The target is a Bacteroidales protein of the polyketide cyclase / dehydrase and lipid transport family.

Target sequence: MSTFKSDERSISASLATVYGRLSDTEGLQRLADGIPAELKEKADIRIDGDNFTLSTPQVGDISFKVSKRVPNERIRLETTSSPLPFSIDIALSAENESETKIRVETKIELNPIIKPMISKPIQNMTDKFAEFLATIQY

Starting nanobody, numbered sequentially along the chain: QVQLQESGGGLVEAGGSLRLSCLGSGLTSPPPIMGWFRQAPGKEREFVASIFLSGSSTNYADSVKGRFTISRDNAKNTVYLQMSSLKPEDTAVYYCAGLQYRGEIVWGQGTQVTVSS

Predicted starting complex, target first:
Amino acid sequence: MSTFKSDERSISASLATVYGRLSDTEGLQRLADGIPAELKEKADIRIDGDNFTLSTPQVGDISFKVSKRVPNERIRLETTSSPLPFSIDIALSAENESETKIRVETKIELNPIIKPMISKPIQNMTDKFAEFLATIQY
Amino acid sequence: QVQLQESGGGLVEAGGSLRLSCLGSGLTSPPPIMGWFRQAPGKEREFVASIFLSGSSTNYADSVKGRFTISRDNAKNTVYLQMSSLKPEDTAVYYCAGLQYRGEIVWGQGTQVTVSS
């Protein structure tokens, strides 16, 4: 199990507001909007409840689900169909009554031979997703 | 059937340079990540360098940083490893590898690099 963590980033909104926006009925769409532009260029995205599928010509279908919601603390996405299974945790905490800290953690099983090949790309995508989440309007 | 074929290996004196090439065939699209590994006699295969599809992200083993450069030409389905300041410790069979969309690695057959003192 390899874990990749972003830096913490601050959001000018209360913890309850941030968690609510990411976990409400539109929350999965907001998370999907953070998919890197390189993947979105020819991607087709379908959302159904807590599930979404990203369809690309390059890698085929990658499906995710929201697998865990811990109120005001954590939202977990897990792949349900992927070339390389992984999970993403969105960790939230209060900085104060009106500010929230957010961090993204990606967990993936990598054997020692493959790990050095793809660790940097995975870290970069983890960081970019955290950057995106800090820039959306809450 | 995807195939990778290395070339450019050979015998070179310490301090010298070589450029390895890896030609891919049977690909409908370039692998998102390509890389080089090496295996010295009696040792396990070890990572040397990798490069992302866009060419903007590269990664190197500490033992080769500053001396080796990986690049790729997607139009030619070719990945290169420019090796400089070669040392006897760099002697190995060098393998090209591609990480495919299902997470499988395709390996080349290898090219021998021998660095003499």

All structures and binding outcomes here are computed predictions, and none has been checked by experiment.

## Variant 1: I33L, L53R, S54G

In the starting binder, I33 in CDR1 rests on target I118. In CDR2, L53 grazes target Q58 and S54 has no stable partner. With I33L, L53R and S54G, computed binding goes up, and this variant becomes the parent for further changes.

L33 covers target M117 as well as I118, while R53 and G54 both form backbone hydrogen bonds with target Q58. Better backbone pairing between the loops probably helps, though no single change can take the credit.

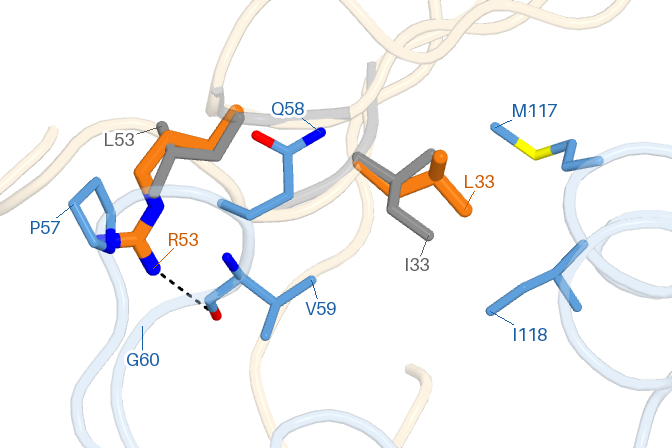
L53R and I33L near target Q58, M117 and I118, with the old binder overlaid on the new pose, old side chains gray, new ones orange and target residues blue. Here and below, any dashes link polar atoms that lie close in one sampled model; a bond that most other predictions lack is treated as absent in the text.

## Variant 2: P32S, Y101H, I105L

Binder P32 lies against target P83. In CDR3, Y101 hydrogen-bonds to target S81 and touches S82 and P83, while binder I105 meets target I114. Predicted affinity is about the same after P32S, Y101H and I105L, so the parent stays.

S32 only brushes target P83 and H101 makes no lasting contact, but L105 spreads over target I113, I114 and M117. Gains on one patch may offset losses on the other.

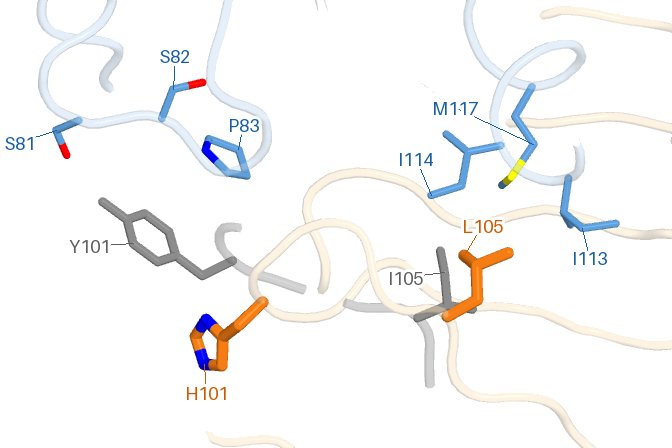
I105L and Y101H with target S81 to P83, I113, I114 and M117.

## Variant 3: G54N, Y101W, G103V

The binder's G54 and G103 bond to the backbones of target Q58 and P83, respectively, and its Y101 lies along target S81 to P83. Together, G54N, Y101W and G103V leave the modelled interface about as good as before and are not kept.

N54 bonds to the backbone of target P57 instead. W101 still packs but loses the bond to target S81, and V103 trades its backbone bond for contact with target L84 and I114. New packing seems to balance lost hydrogen bonds.

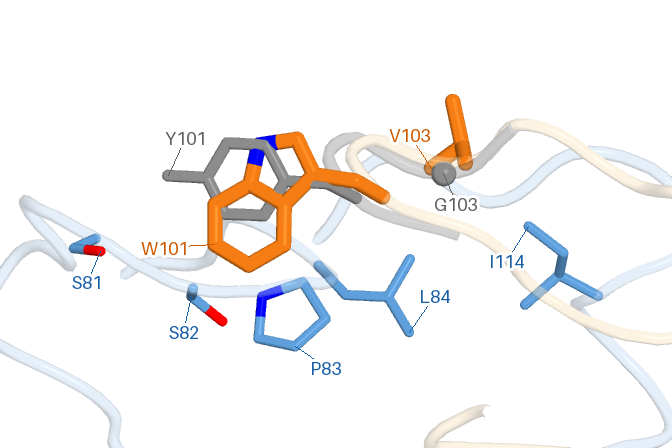
Y101W and G103V beside target S81 to L84 and I114.

## Variant 4: R53S

R53S shortens a binder residue whose backbone bonds to target Q58. Computed binding goes down, and the parent keeps arginine.

S53 merely skims target Q58 and V59, and CDR3 loses its hydrogen bonds to target S81 and P83. Although the Q58 bond uses backbone atoms, a long side chain may help hold that backbone in place.

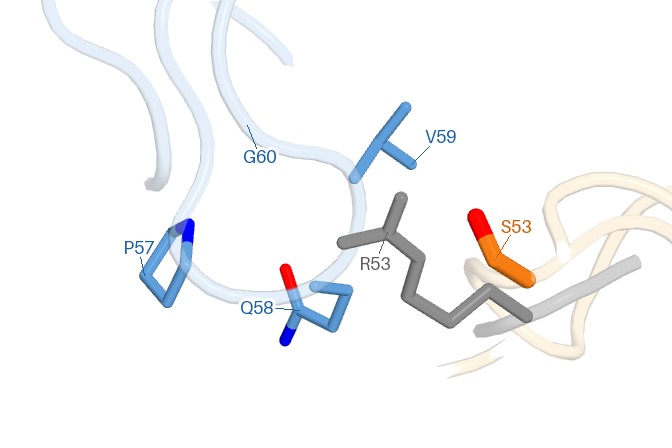
R53S against the target loop from P57 to G60.

## Variant 5: F52Y

F52Y adds a hydroxyl to a CDR2 ring nestled among target V59, I118 and P121. Predicted affinity is far lower, so the change is dropped.

Y52 retains only target P121. This nonpolar site probably offers the hydroxyl neither room nor a hydrogen-bond partner.

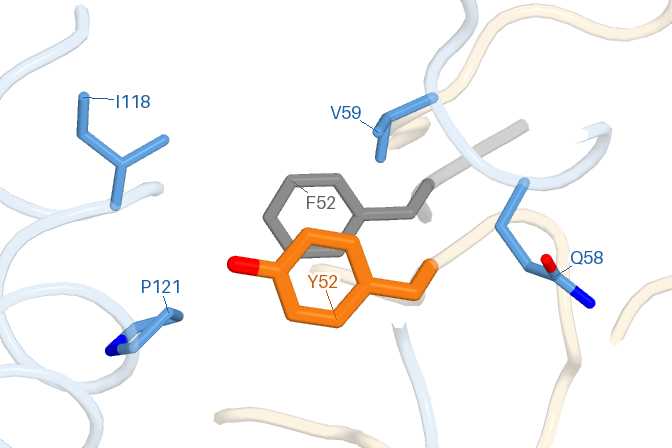
F52Y among target Q58, V59, I118 and P121.

## Variant 6: G103E

G103E puts a charged side chain on the CDR3 glycine that bonds to the backbone of target P83. Computed binding hardly moves, and the parent stands.

E103 touches target I114, while the P83 bond and binder Y101's bond to target S81 disappear. Those bonds appear to be replaceable.

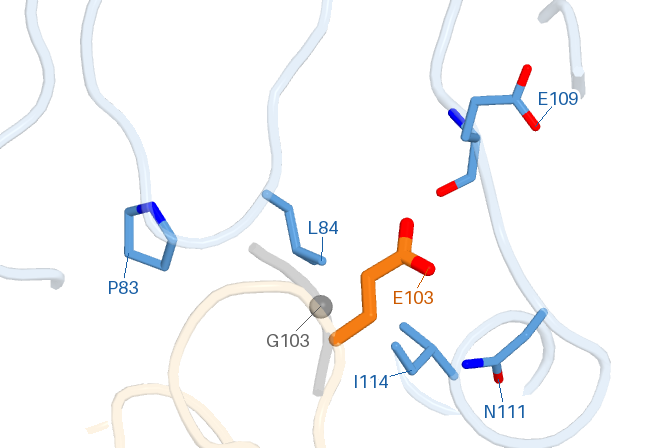
G103E near target P83, L84 and I114.

## Variant 7: S57I

Binder S57, in CDR2, has no consistent contact with the target. With S57I the modelled interface improves greatly, giving a new parent.

I57 reaches target E38, P121 and M125, all in helices. Because the change stands alone, the gain belongs to it, most likely through burial of nonpolar surface that serine leaves uncovered. It comes despite the loss of binder G103's bond to target P83.

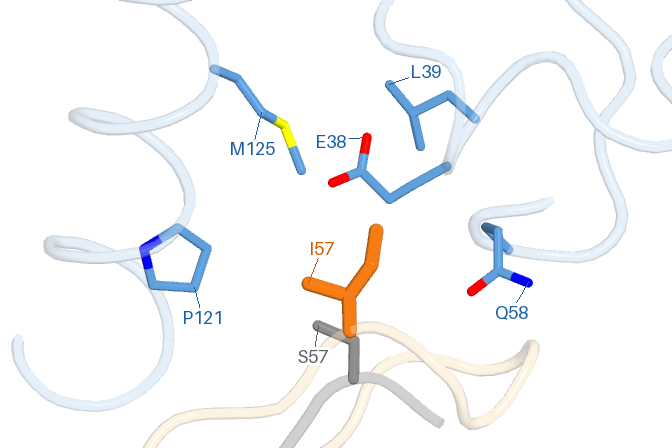
S57I with target E38, L39, P121 and M125.

## Variant 8: F52I

In this parent, F52 sits on target V59 and I118. F52I keeps the position hydrophobic but branches the side chain next to the backbone. Computed binding goes down sharply, and phenylalanine stays.

I52 contacts target Q58, V59 and P121 but misses I118. New hydrogen bonds form nearby, yet binder D62 loses its salt bridge to target K120. Isoleucine's shape may shift CDR2 into a poorer fit.

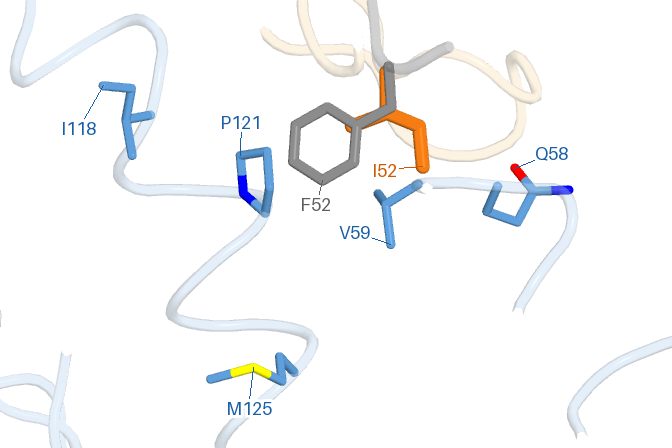
F52I beside target Q58, V59, I118 and P121.

## Variant 9: P32Y, F52D, I105V

P32Y, F52D and I105V alter one residue in each CDR. Beforehand, P32 touches target P83, F52 target V59 and I118, and I105 target I113 and I114. The modelled interface deteriorates badly, and none is carried forward.

Y32 adds target V59, V105 keeps only target I114, and D52 finds no stable partner. Binder R53 and G54 lose their bonds to target Q58. A charge in the nonpolar site at binder position 52 is the likeliest cause, though it is not isolated.

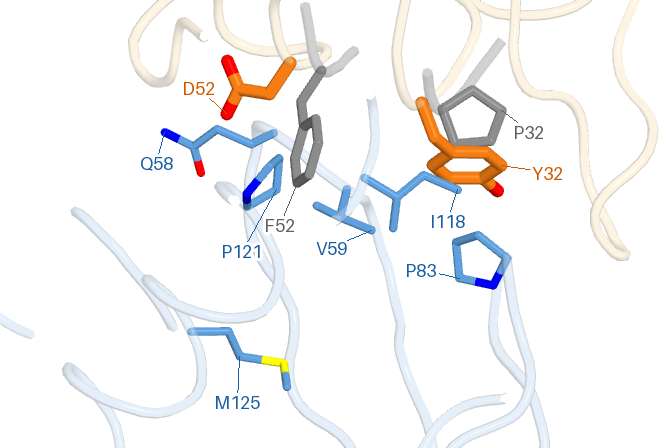
P32Y and F52D with target V59, P83, I118 and P121.

## Variant 10: P31L, F52L, R53M, Y101W

This variant combines P31L, F52L, R53M and Y101W. In the parent, P31 has no regular partner, F52 covers target V59 and I118, R53 bonds to target Q58 and leans on V59, and Y101 rests on target P83. Predicted affinity is higher, and all four changes enter the parent.

L52 holds target I118. M53 keeps the backbone bond while lying along target P57, V59 and G60, W101 spans target G60 and P83, and L31 remains unengaged. Fuller coverage of the target's P57 to G60 loop plausibly explains the shared gain.

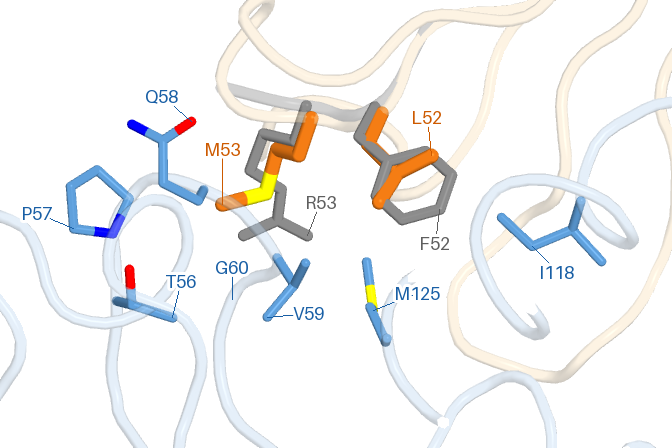
R53M and F52L with target T56 to G60 and I118.

## Variant 11: M34H, S50Y, N59D, A97S

Binder S50 and N59 hydrogen-bond to the backbones of target M117 and P116, respectively, while binder M34 and A97 just graze target M117. After M34H, S50Y, N59D and A97S, computed binding goes down steeply, and the set is discarded.

Y50 presses on target M117 and P121, and D59 forms a salt bridge with target K120, but both hydrogen bonds are gone. Binder H34 and S97 lack stable contacts, and L52 leaves target I118. The bulky tyrosine may pry the surfaces apart, although any of the changes could contribute.

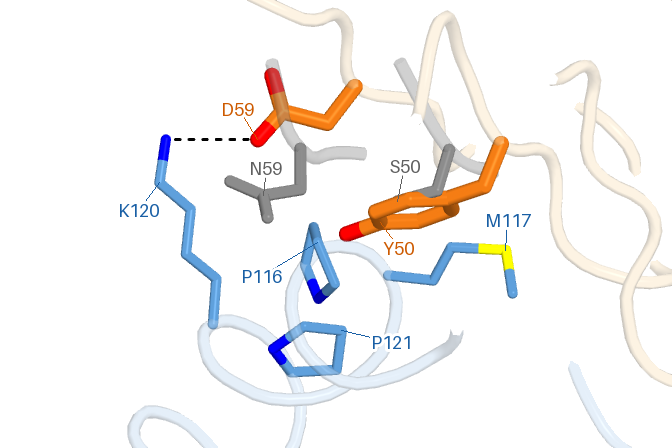
N59D and S50Y beside target P116, M117, K120 and P121.

## Variant 12: M53L, G54S, W101Y

M53L, G54S and W101Y restore three starting residues. The parent's M53 and G54 grip the target loop around Q58, and its W101 touches target G60 and P83. Predicted affinity is much lower, so the parent is retained.

L53 disengages, S54 touches target E38 instead, and Y101 meets target V59 and P83. Losing the backbone bonds at binder positions 53 and 54 is the probable cost, mirroring variant 1.

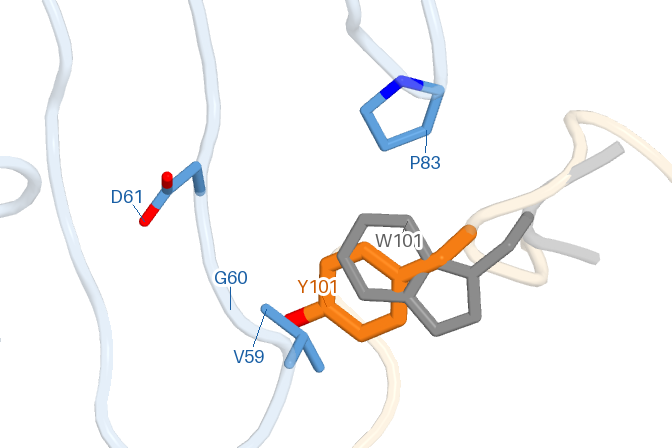
W101Y near target V59, G60, D61 and P83.

## Variant 13: L52I

Binder L52 rests on target I118, and L52I simply moves its branch point. The modelled interface deteriorates severely, and leucine remains.

I52 meets target Q58 and P121 rather than I118, and binder G54 loses its bond to target P57. Isoleucine has now done poorly in two parents, suggesting that shape matters here as well as hydrophobicity.

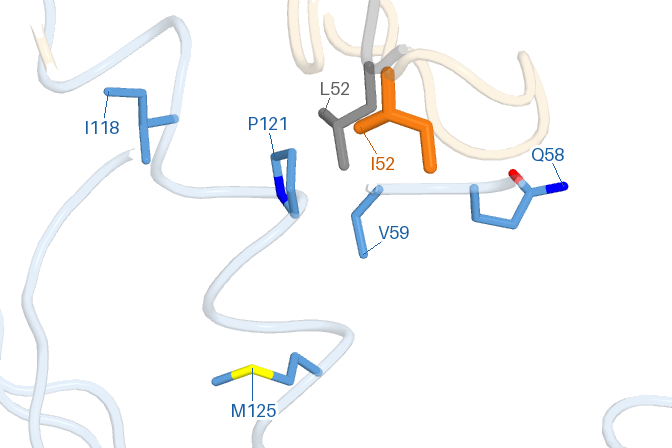
L52I among target Q58, V59, I118 and P121.

## Variant 14: L33F, G35S, T58G

Binder L33 covers target I114, M117 and I118, whereas binder G35 and T58 lightly touch target M117 and P121, respectively. With L33F, G35S and T58G, computed binding goes down, and the parent is unchanged.

F33 keeps target I118 but exchanges I114 and M117 for P121. S35 meets target M117, G58 has no firm contact, and binder L52 loses target I118. The larger ring may crowd its neighbours, though its effect cannot be separated from the others.

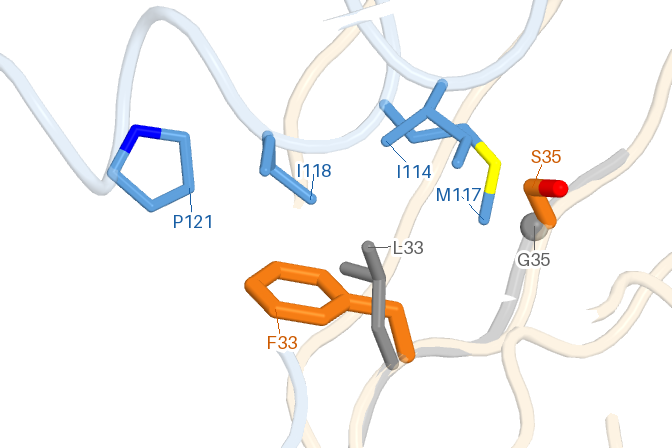
L33F and G35S with target I114, M117, I118 and P121.

## Variant 15: G54S, I57K, I105L

The binder's G54 bonds to target P57 and Q58, its I57 covers target E38, P121 and M125, and its I105 touches target I113 and I114. G54S, I57K and I105L make predicted affinity far lower and are set aside.

L105 keeps the same partners, but S54 loses both bonds, and K57 gives up its packing and sits near target K128. Lost anchoring and repulsion between like charges probably both contribute.

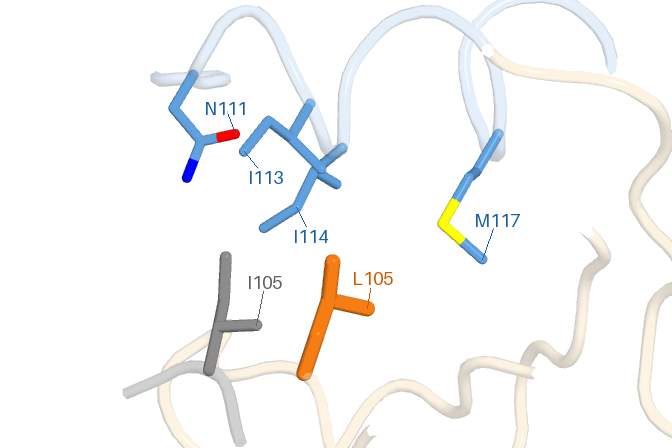
I105L beside target N111, I113, I114 and M117.

## What the target wants

The best design is variant 10, carrying P31L, I33L, F52L, L53M, S54G, S57I and Y101W relative to the start. Its predicted affinity is far higher than the starting nanobody's, and its interface is modelled with confidence.

Final sequence: QVQLQESGGGLVEAGGSLRLSCLGSGLTSPLPLMGWFRQAPGKEREFVASILMGGSITNYADSVKGRFTISRDNAKNTVYLQMSSLKPEDTAVYYCAGLQWRGEIVWGQGTQVTVSS

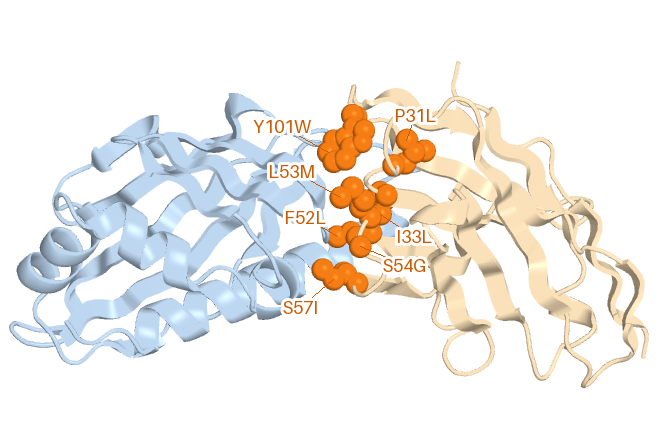
The final complex, with the target pale blue, the binder pale orange and side chains that differ from the start as orange spheres.

The predictions favor hydrophobic cover over target I113, I114, P116, M117 and I118, supplied by binder L33 and I105 and framework residues F37, F47 and W107. The clearest gain comes from isoleucine at binder position 57, which extends that cover to target P121 and M125. Binder position 52 suits phenylalanine or leucine resting on target I118.

They also favor backbone pairing with target P57 and Q58, seen with a long methionine or arginine at binder position 53 and glycine at 54, where asparagine also seems tolerated. Binder S50 and N59 appear worth keeping for their hydrogen bonds, while CDR3 positions 101, 103 and 105 look more forgiving.

On the binder, the predictions argue against tyrosine or isoleucine at 52 and serine at 53. Less certainly, because the evidence comes from combined changes, they disfavor aspartate at 52, serine at 54, lysine at 57 and aromatic bulk at 33 or 50.